# Substitutions in a nanobody against ribosomal protein uL29

The target is the bacterial large ribosomal subunit protein uL29: MAFTKKVKQVYQNMTIEELKKELDKLTKEYISMNIQKSVKAPDNPMKIRNTRRLIALIKTLIREKELGIRK

The starting binder is a 123-residue nanobody: QVQLQESGGGLVQAGGSLRLSCTTSGLNFDISALSWFRQAPGEEREFVGAIYVPVDETDYADSVKGRFTISRDNAKNTFYLQMNSLKTEDTAVYYCAASKFLADYDEEDYDYWGQGTQVTVSS

Predicted structure:
Amino acid sequence: MAFTKKVKQVYQNMTIEELKKELDKLTKEYISMNIQKSVKAPDNPMKIRNTRRLIALIKTLIREKELGIRK
Amino acid sequence: QVQLQESGGGLVQAGGSLRLSCTTSGLNFDISALSWFRQAPGEEREFVGAIYVPVDETDYADSVKGRFTISRDNAKNTFYLQMNSLKTEDTAVYYCAASKFLADYDEEDYDYWGQGTQVTVSS
Repeated sequence: MAFTKKVKQVYQNMTIEELKKELDKLTKEYISMNIQKSVKAPDNPMKIRNTRRLIALIKTLIREKELGIRK
Repeated sequence: QVQLQESGGGLVQAGGSLRLSCTTSGLNFDISALSWFRQAPGEEREFVGAIYVPVDETDYADSVKGRFTISRDNAKNTFYLQMNSLKTEDTAVYYCAASKFLADYDEEDYDYWGQGTQVTVSS
């Protein structure tokens, strides 16, 4: 369970600028995890999948806010 | 190297108060969640509360809500757990933890951990 209802609510309440900062952090970590995966098995293999899902959520939230669908 | 260090633990009577500190070093302020967990002997580690750094919001376990307060001092790279109206069931080793990403009650989501500080509440 990579993120909860509360974590999703916190992201939903962020500004586009805050979401873009979080997206940049997650993207860098995702790249780092994939590099390390090619060298050794990750300690928590579900973390890579959960990070990818969170990136997708944040991209969706940014798009919705830019289009005016979400405040 | 990233390090978290708890301090402020000790012995206190029930009904009393205690303030724990967690000093962070080696963190590049890229942290999105800071939290407190606790573990009583023979029990699983349990969530106490968190502060979500980007929005400065807090969340607490039901068992401590209204009695415990989390706060930060960015100038000192320290965050705190103020514990009031302490009960004997609050006796535990208290750990601070940090995550680069938002996280709340799931300890597996926290990347950095302190070594713990003992809090003992006597009746």

The site is mostly helical. Initially, the binder's CDR1 loop meets target Glu22 and Lys25, while CDR2 lies against target Lys6, Val10 and Met14. CDR3 spans target residues including Thr4, Val7, Leu26, Glu29 and Lys47. Numbering is sequential along each chain, not by an antibody scheme.

Every structure and binding outcome here comes from computation, not experiment. Each round modifies the running best and is compared with it.

## Round 1: Tyr52Phe/Phe101Ser

The binder with Tyr52Phe/Phe101Ser is predicted to far outbind the starting design. In CDR2, losing the hydroxyl accompanies a move of ring 52 from target Lys6 and Val10 to Val7 and Val10, a fittingly nonpolar pair. In CDR3, Phe101 lay against target Leu26 and Glu29, whereas the small, polar Ser101 hydrogen-bonds to target Thr51.

The pose shifts too. The backbones of binder Ile31 and Thr58 gain hydrogen bonds to target Lys25 and Lys6, respectively, while binder Leu102 loses its packing against target Val7, Val10 and Tyr11. Neither substitution can take sole credit, and both are carried forward.

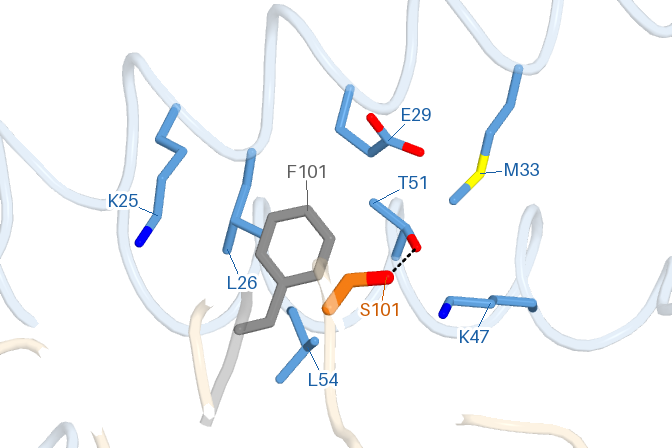
Phe101Ser near target Leu26, Glu29 and Thr51, with the old side chain gray, the new one orange and target residues blue. Here and below, any dashes link polar atoms that lie close in one sampled model; a bond that most other predictions lack is treated as absent in the text.

## Round 2: Asp59Glu/Leu102Ile

On this prediction, Asp59Glu/Leu102Ile would make binding much weaker. Asp59 in CDR2 rests against target Lys6, and Leu102 in CDR3 only grazes target Val7 and Leu54. The variant cannot be placed reliably, so its contacts are unknown. Charge and hydrophobicity are preserved, suggesting that length or branching matters. The pair is dropped.

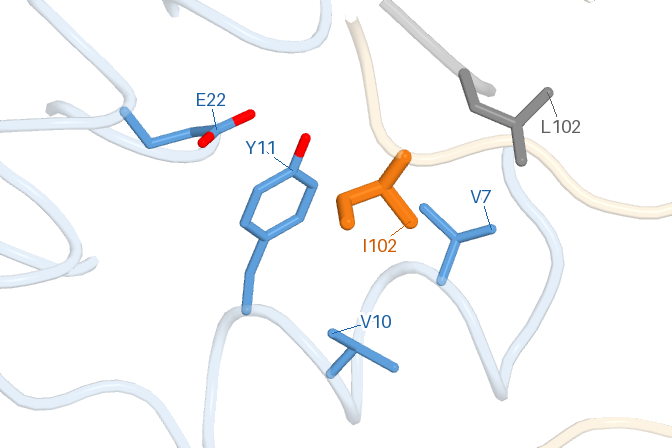
Leu102Ile with target Val7, Val10, Tyr11 and Glu22.

## Round 3: Ser32Asp/Asp111His

The Ser32Asp/Asp111His variant's affinity is estimated to be far lower than that of the running best, and its pose is uncertain. Ser32 in CDR1 hydrogen-bonds to target Glu22, which an aspartate might repel. Asp111 in CDR3 sits near the like-charged target Glu29 but forms a salt bridge with target Lys47, which histidine is unlikely to replace. Neither substitution is kept.

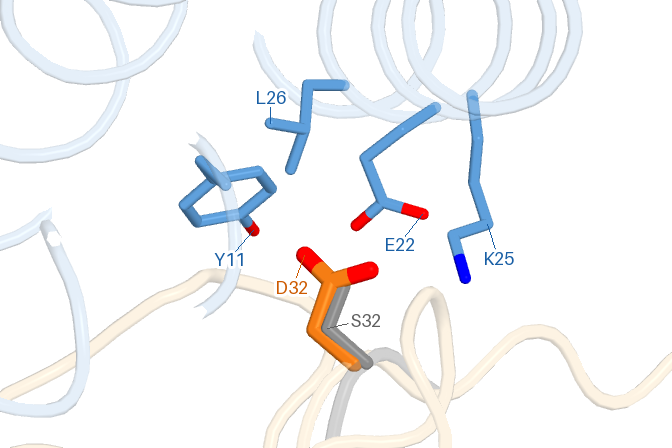
Ser32Asp, overlaid on the earlier pose, with target Glu22, Lys25 and Leu26.

## Round 4: Ile31Tyr/Val55Ile

After Ile31Tyr/Val55Ile, the binder is expected to hold the target much more loosely. Ile31 in CDR1 bonds to target Lys25 through its backbone, and Val55 in CDR2 contacts target Met14. Added bulk could disturb either loop, but no dependable pose shows which. Both are discarded.

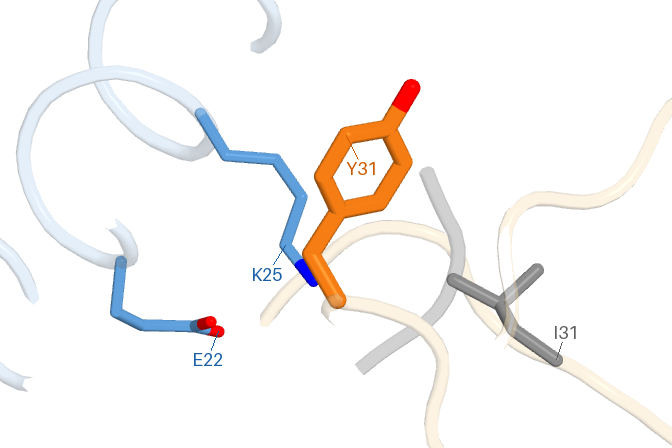
Ile31Tyr, superimposed on the earlier pose, beside target Glu22 and Lys25.

## Round 5: Ser32Arg/Val55Ile

The binder with Ser32Arg/Val55Ile is predicted to underperform the running best badly, with no trustworthy pose. Arginine could in principle pair with target Glu22, but it is far longer than serine and target Lys25 is nearby. Ile55, at the contact with target Met14, could equally be responsible. The running best stands.

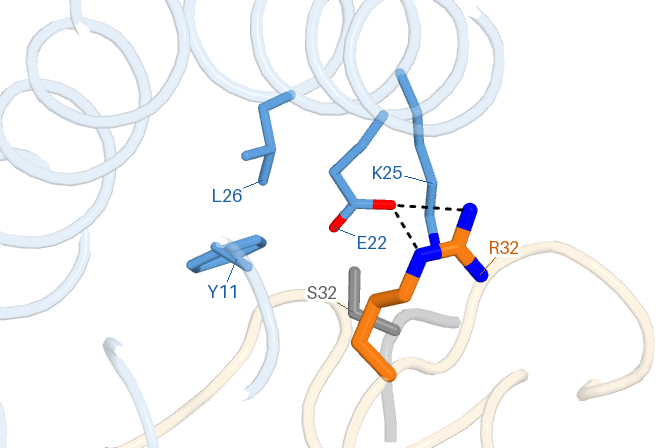
Ser32Arg with target Glu22, Lys25 and Leu26.

## Round 6: Ser32Thr/Leu102Ala

Ser32Thr/Leu102Ala would, as modelled, weaken binding greatly and leave the pose unresolved. Threonine keeps a hydroxyl for target Glu22 but adds a methyl group. Alanine removes most of a side chain that only brushes the target, yet may support CDR3 itself. Neither is retained.

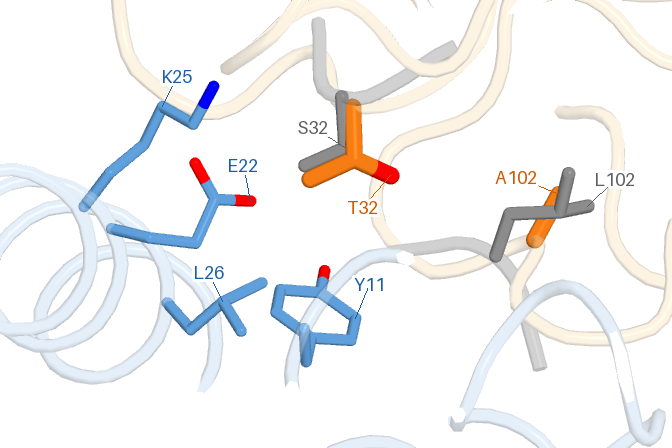
Ser32Thr/Leu102Ala, overlaid on the earlier pose, with target Tyr11, Glu22, Lys25 and Leu26.

## Round 7: Phe52Tyr/Asp59Glu

Estimated affinity for Phe52Tyr/Asp59Glu falls far below that of the running best, and no reliable pose emerges. The restored hydroxyl may suit target Val7 and Val10 poorly. However, Glu59, at the contact with target Lys6, also appeared in round 2, so this is no clean test of position 52. The pair is set aside.

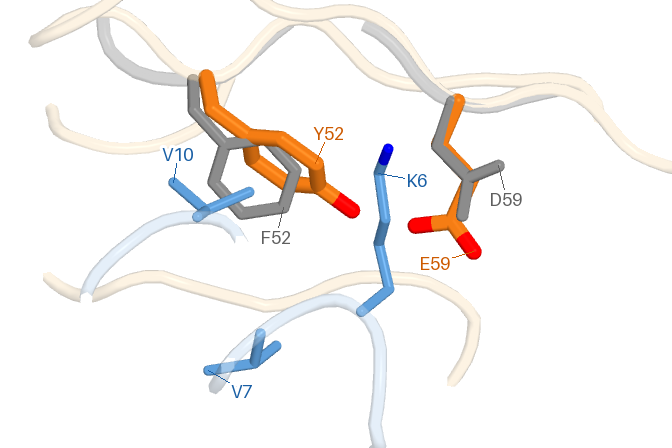
Phe52Tyr/Asp59Glu with target Lys6, Val7 and Val10.

## Round 8: Ser32Asp/Thr58Tyr

After Ser32Asp/Thr58Tyr, the predicted hold on the target is much looser and the placement unclear. Asp32 again puts an acid where serine bonded to target Glu22. Thr58 in CDR2 bonds to target Lys6 through its backbone, so any harm from tyrosine is probably indirect. Both are dropped.

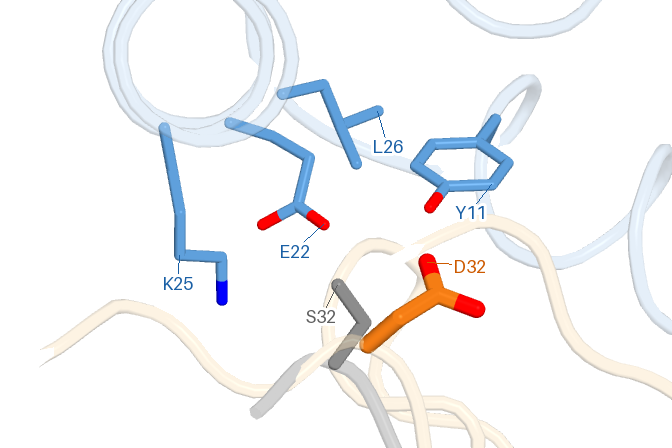
Ser32Asp, laid over the earlier pose, near target Tyr11, Glu22 and Lys25.

## Round 9: Asp59Glu/Leu102Phe

The binder with Asp59Glu/Leu102Phe is computed to fall far short of the running best, without a credible pose. Phenylalanine might not fit where leucine skims target Val7 and Leu54. All three variants with Glu59 have fared poorly, hinting that target Lys6 suits the shorter aspartate, though each carried another substitution. Nothing is carried forward.

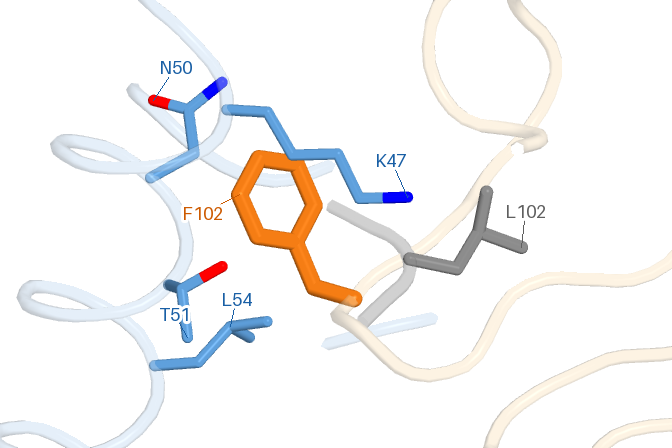
Leu102Phe, overlaid on the earlier pose, with target Lys47, Asn50, Thr51 and Leu54.

## Round 10: Asp30Asn/Phe52Ala

On this prediction, Asp30Asn/Phe52Ala would weaken binding sharply, and the pose is undetermined. Asn30 removes a negative charge from CDR1 beside target Lys25. Ala52 removes the ring covering target Val7 and Val10, plausibly a costly loss of nonpolar contact. The running best stays.

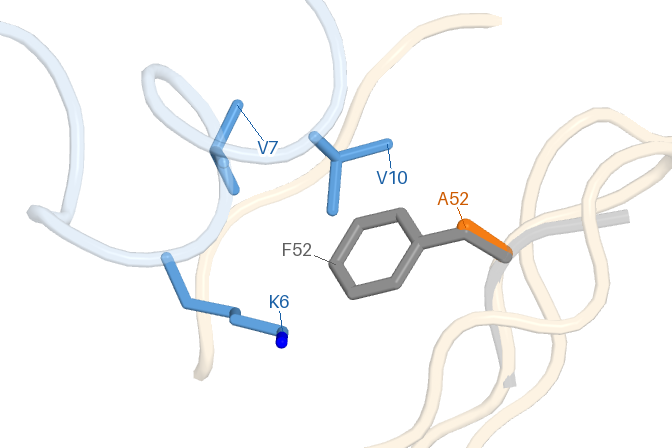
Phe52Ala, superimposed on the earlier pose, with target Lys6, Val7 and Val10.

## Round 11: Asp30Ser/Ser99Asp

The Asp30Ser/Ser99Asp variant's estimated affinity is much lower, with no dependable placement. Ser30 also removes the charge beside target Lys25. Ser99 in CDR3 hydrogen-bonds to target Lys47, so aspartate looks attractive, but binder Asp111 already pairs with that lysine and the two acids might repel. Neither is kept.

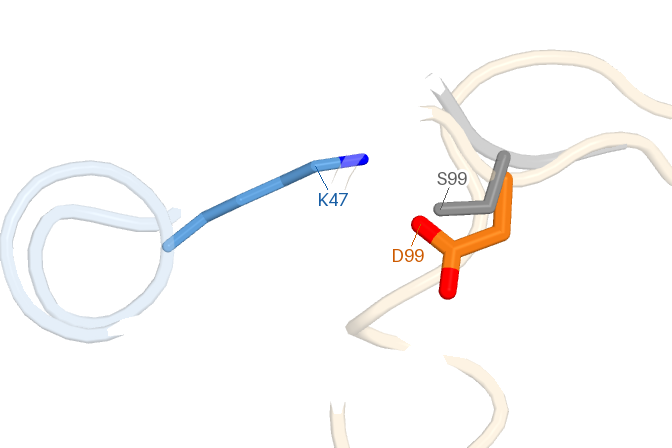
Ser99Asp, overlaid on the earlier pose, beside target Lys47.

## Round 12: Pro54Ala/Asp109Ser

After Pro54Ala/Asp109Ser, the binder is predicted to hold the target more tightly than the running best does. Pro54 in CDR2 made only glancing contact with target Met14 and Glu22, whereas Ala54 settles against Glu22, perhaps because the loop is less constrained. In CDR3, Ser109 keeps the backbone hydrogen bond to target Lys47, so that bond does not need an acidic side chain.

Binder Ser32 loses its hydrogen bond to target Glu22, suggesting that this bond alone does not explain the earlier results at position 32. Both substitutions enter the running best, their separate effects unknown.

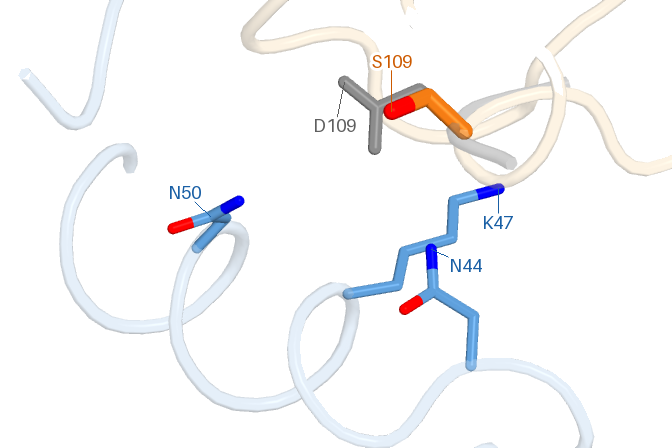
Asp109Ser with target Asn44, Lys47 and Asn50.

## Round 13: Ala103Arg/Asp111Glu

The binder with Ala103Arg/Asp111Glu is predicted to bind far less well than the running best. Ala103 in CDR3 nestles against target Phe3, Asn50 and Leu54 and makes a backbone-to-backbone hydrogen bond with target Thr4. In a shifted pose, Arg103 instead lies along target Leu26, Glu29, Thr51 and Leu54, forming a salt bridge with Glu29 but approaching the positive Lys47.

Glu111 loses the salt bridge to target Lys47 and sits near target Glu29. Binder Ile31, Ala54 and Ser99 also lose contacts, and new hydrogen bonds from binder Ser32 and Glu57 apparently cannot compensate. The pair is discarded.

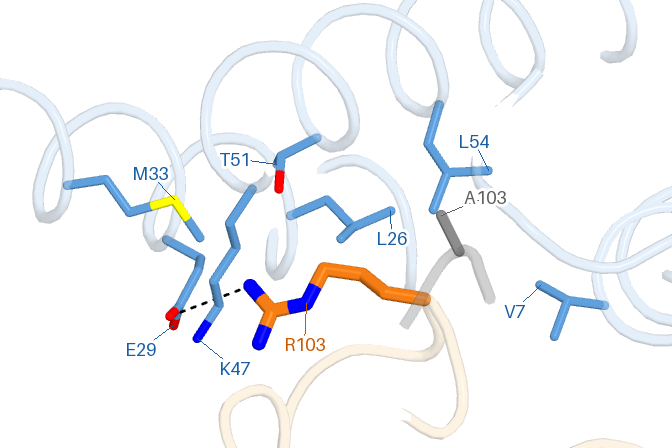
Ala103Arg with target Leu26, Glu29, Lys47, Thr51 and Leu54.

## Round 14: Ser32Tyr/Ala54Tyr

Ser32Tyr/Ala54Tyr would make binding much weaker on this prediction, which yields no reliable pose. Ser32 now lies at the edge of contact with target Glu22, Lys25 and Leu26, and Ala54 touches Glu22. Two large rings may overcrowd this stretch of helix. Both are dropped.

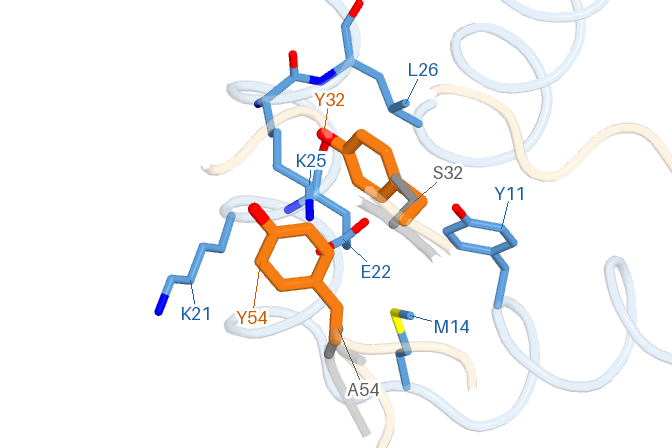
Ser32Tyr/Ala54Tyr, overlaid on the earlier pose, near target Met14, Glu22, Lys25 and Leu26.

## Round 15: Val55Leu/Glu108Val

The Val55Leu/Glu108Val variant's affinity is estimated to be lower than that of the running best. Leu55 keeps target Met14 and also reaches target Asn13. In CDR3, Val108 preserves both the packing and the backbone hydrogen bond with target Asn44. Binder Phe52 gains contact with target Lys6, but binder Ala54 leaves target Glu22. These contacts do not clearly explain the decline, and the running best stands.

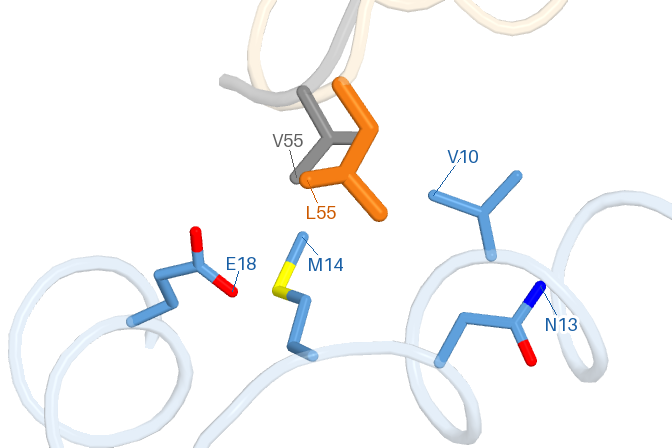
Val55Leu with target Val10, Asn13, Met14 and Glu18.

## Round 16: Ala54Phe/Ala103Val

After Ala54Phe/Ala103Val, the modelled grip on the target is far looser. Phe54 touches target Lys25 as well as Glu22. Val103 retains target Phe3, Asn50 and the backbone bond to Thr4, but loses Leu54. The pose shifts, suggesting that extra bulk at one or both positions displaces the binder. Neither is retained.

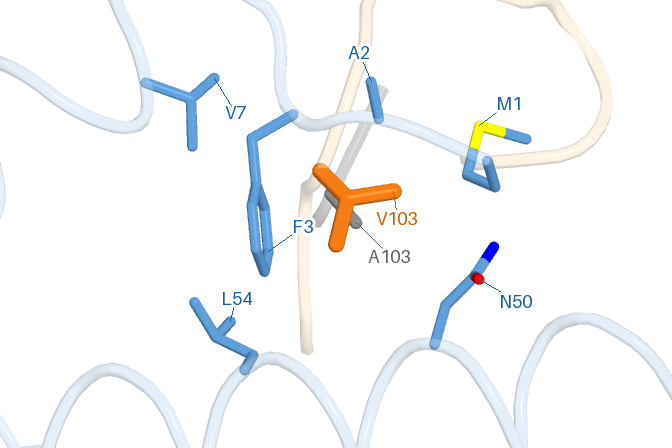
Ala103Val with target Phe3, Val7, Asn50 and Leu54.

## Round 17: Asp30Pro/Val53Thr

The binder with Asp30Pro/Val53Thr is predicted to roughly match the running best, though in a different pose. Asp30 only grazed target Lys25, while Pro30 contacts target Ile69, near the C-terminus. Position 53 in CDR2 makes no steady contact with either side chain. An acid at position 30 thus seems dispensable, although the new pose complicates comparison. The running best is unchanged.

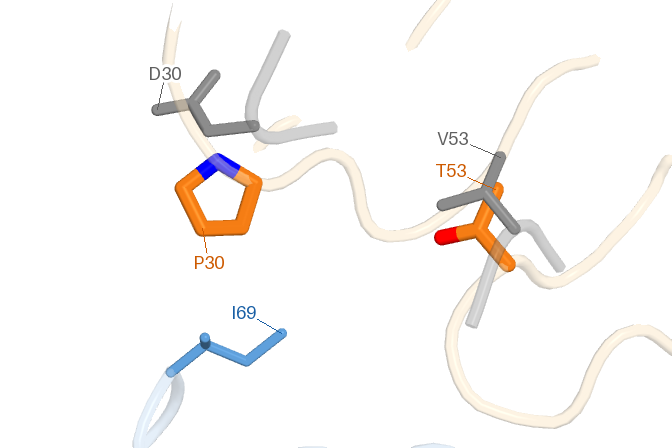
Asp30Pro/Val53Thr near target Ile69, with the old binder laid onto the new pose.

## Round 18: Val55Ala/Asp59Ser

On this prediction, Val55Ala/Asp59Ser would weaken binding greatly, leaving the pose uncertain. Ala55 offers less nonpolar surface to target Met14, and Ser59 removes the negative charge beside target Lys6. Either could loosen CDR2, and both are discarded.

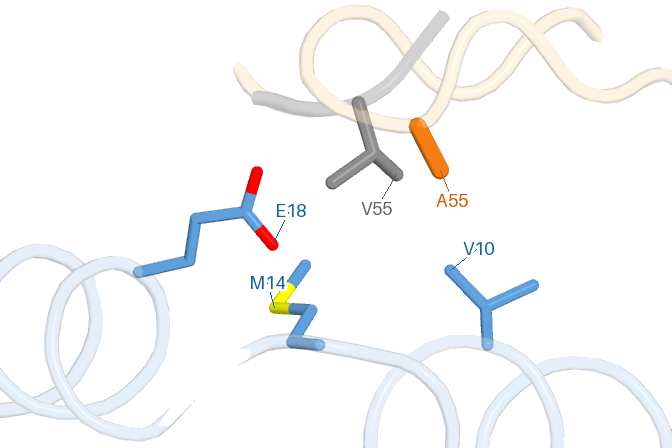
Val55Ala with target Val10, Met14 and Glu18.

## What the target wants from a binder

The best design comes from round 12 and carries Tyr52Phe/Pro54Ala/Phe101Ser/Asp109Ser. It is predicted to bind far better than the start, with moderate confidence in its interface.

Its sequence is: QVQLQESGGGLVQAGGSLRLSCTTSGLNFDISALSWFRQAPGEEREFVGAIFVAVDETDYADSVKGRFTISRDNAKNTFYLQMNSLKTEDTAVYYCAASKSLADYDEESYDYWGQGTQVTVSS

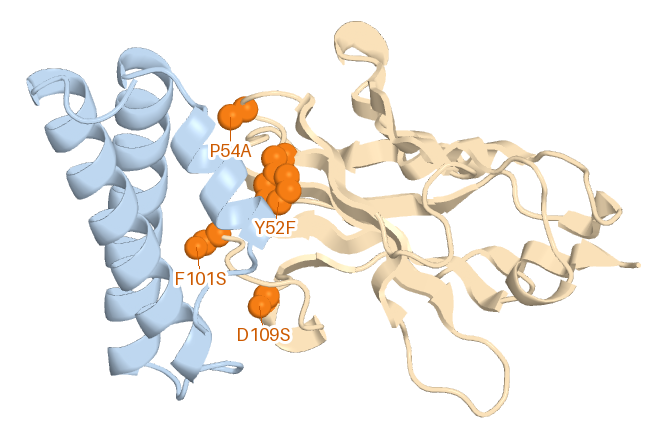
The final complex, with the target pale blue, the binder pale orange and side chains that differ from the start as orange spheres.

In CDR2, the predictions favor phenylalanine at 52 against target Val7 and Val10, alanine at 54 against target Glu22, and valine at 55 against target Met14. Target Lys6 is met by a salt bridge from binder Glu57, the backbone of Thr58 and the short acid Asp59.

In CDR3, they favor small residues: Ser99 and Ser101 hydrogen-bonding to target Lys47 and Thr51, and Ala103 fitting against target Phe3, Asn50 and Leu54. Binder Lys100 and Asp111 supply opposite charges for target Glu29 and Lys47, while binder Tyr105 covers target Thr4. The backbones of binder residues 31, 103, 108 and 109 bond to target Lys25, Thr4, Asn44 and Lys47, respectively, so loop shape probably matters as much as side-chain chemistry.

The predictions argue against larger residues at binder positions 32, 54 and 103, and against replacing Val55, Asp59, Leu102 or Asp111, even conservatively. Because every substitution came with a partner, these preferences remain inferences about individual positions.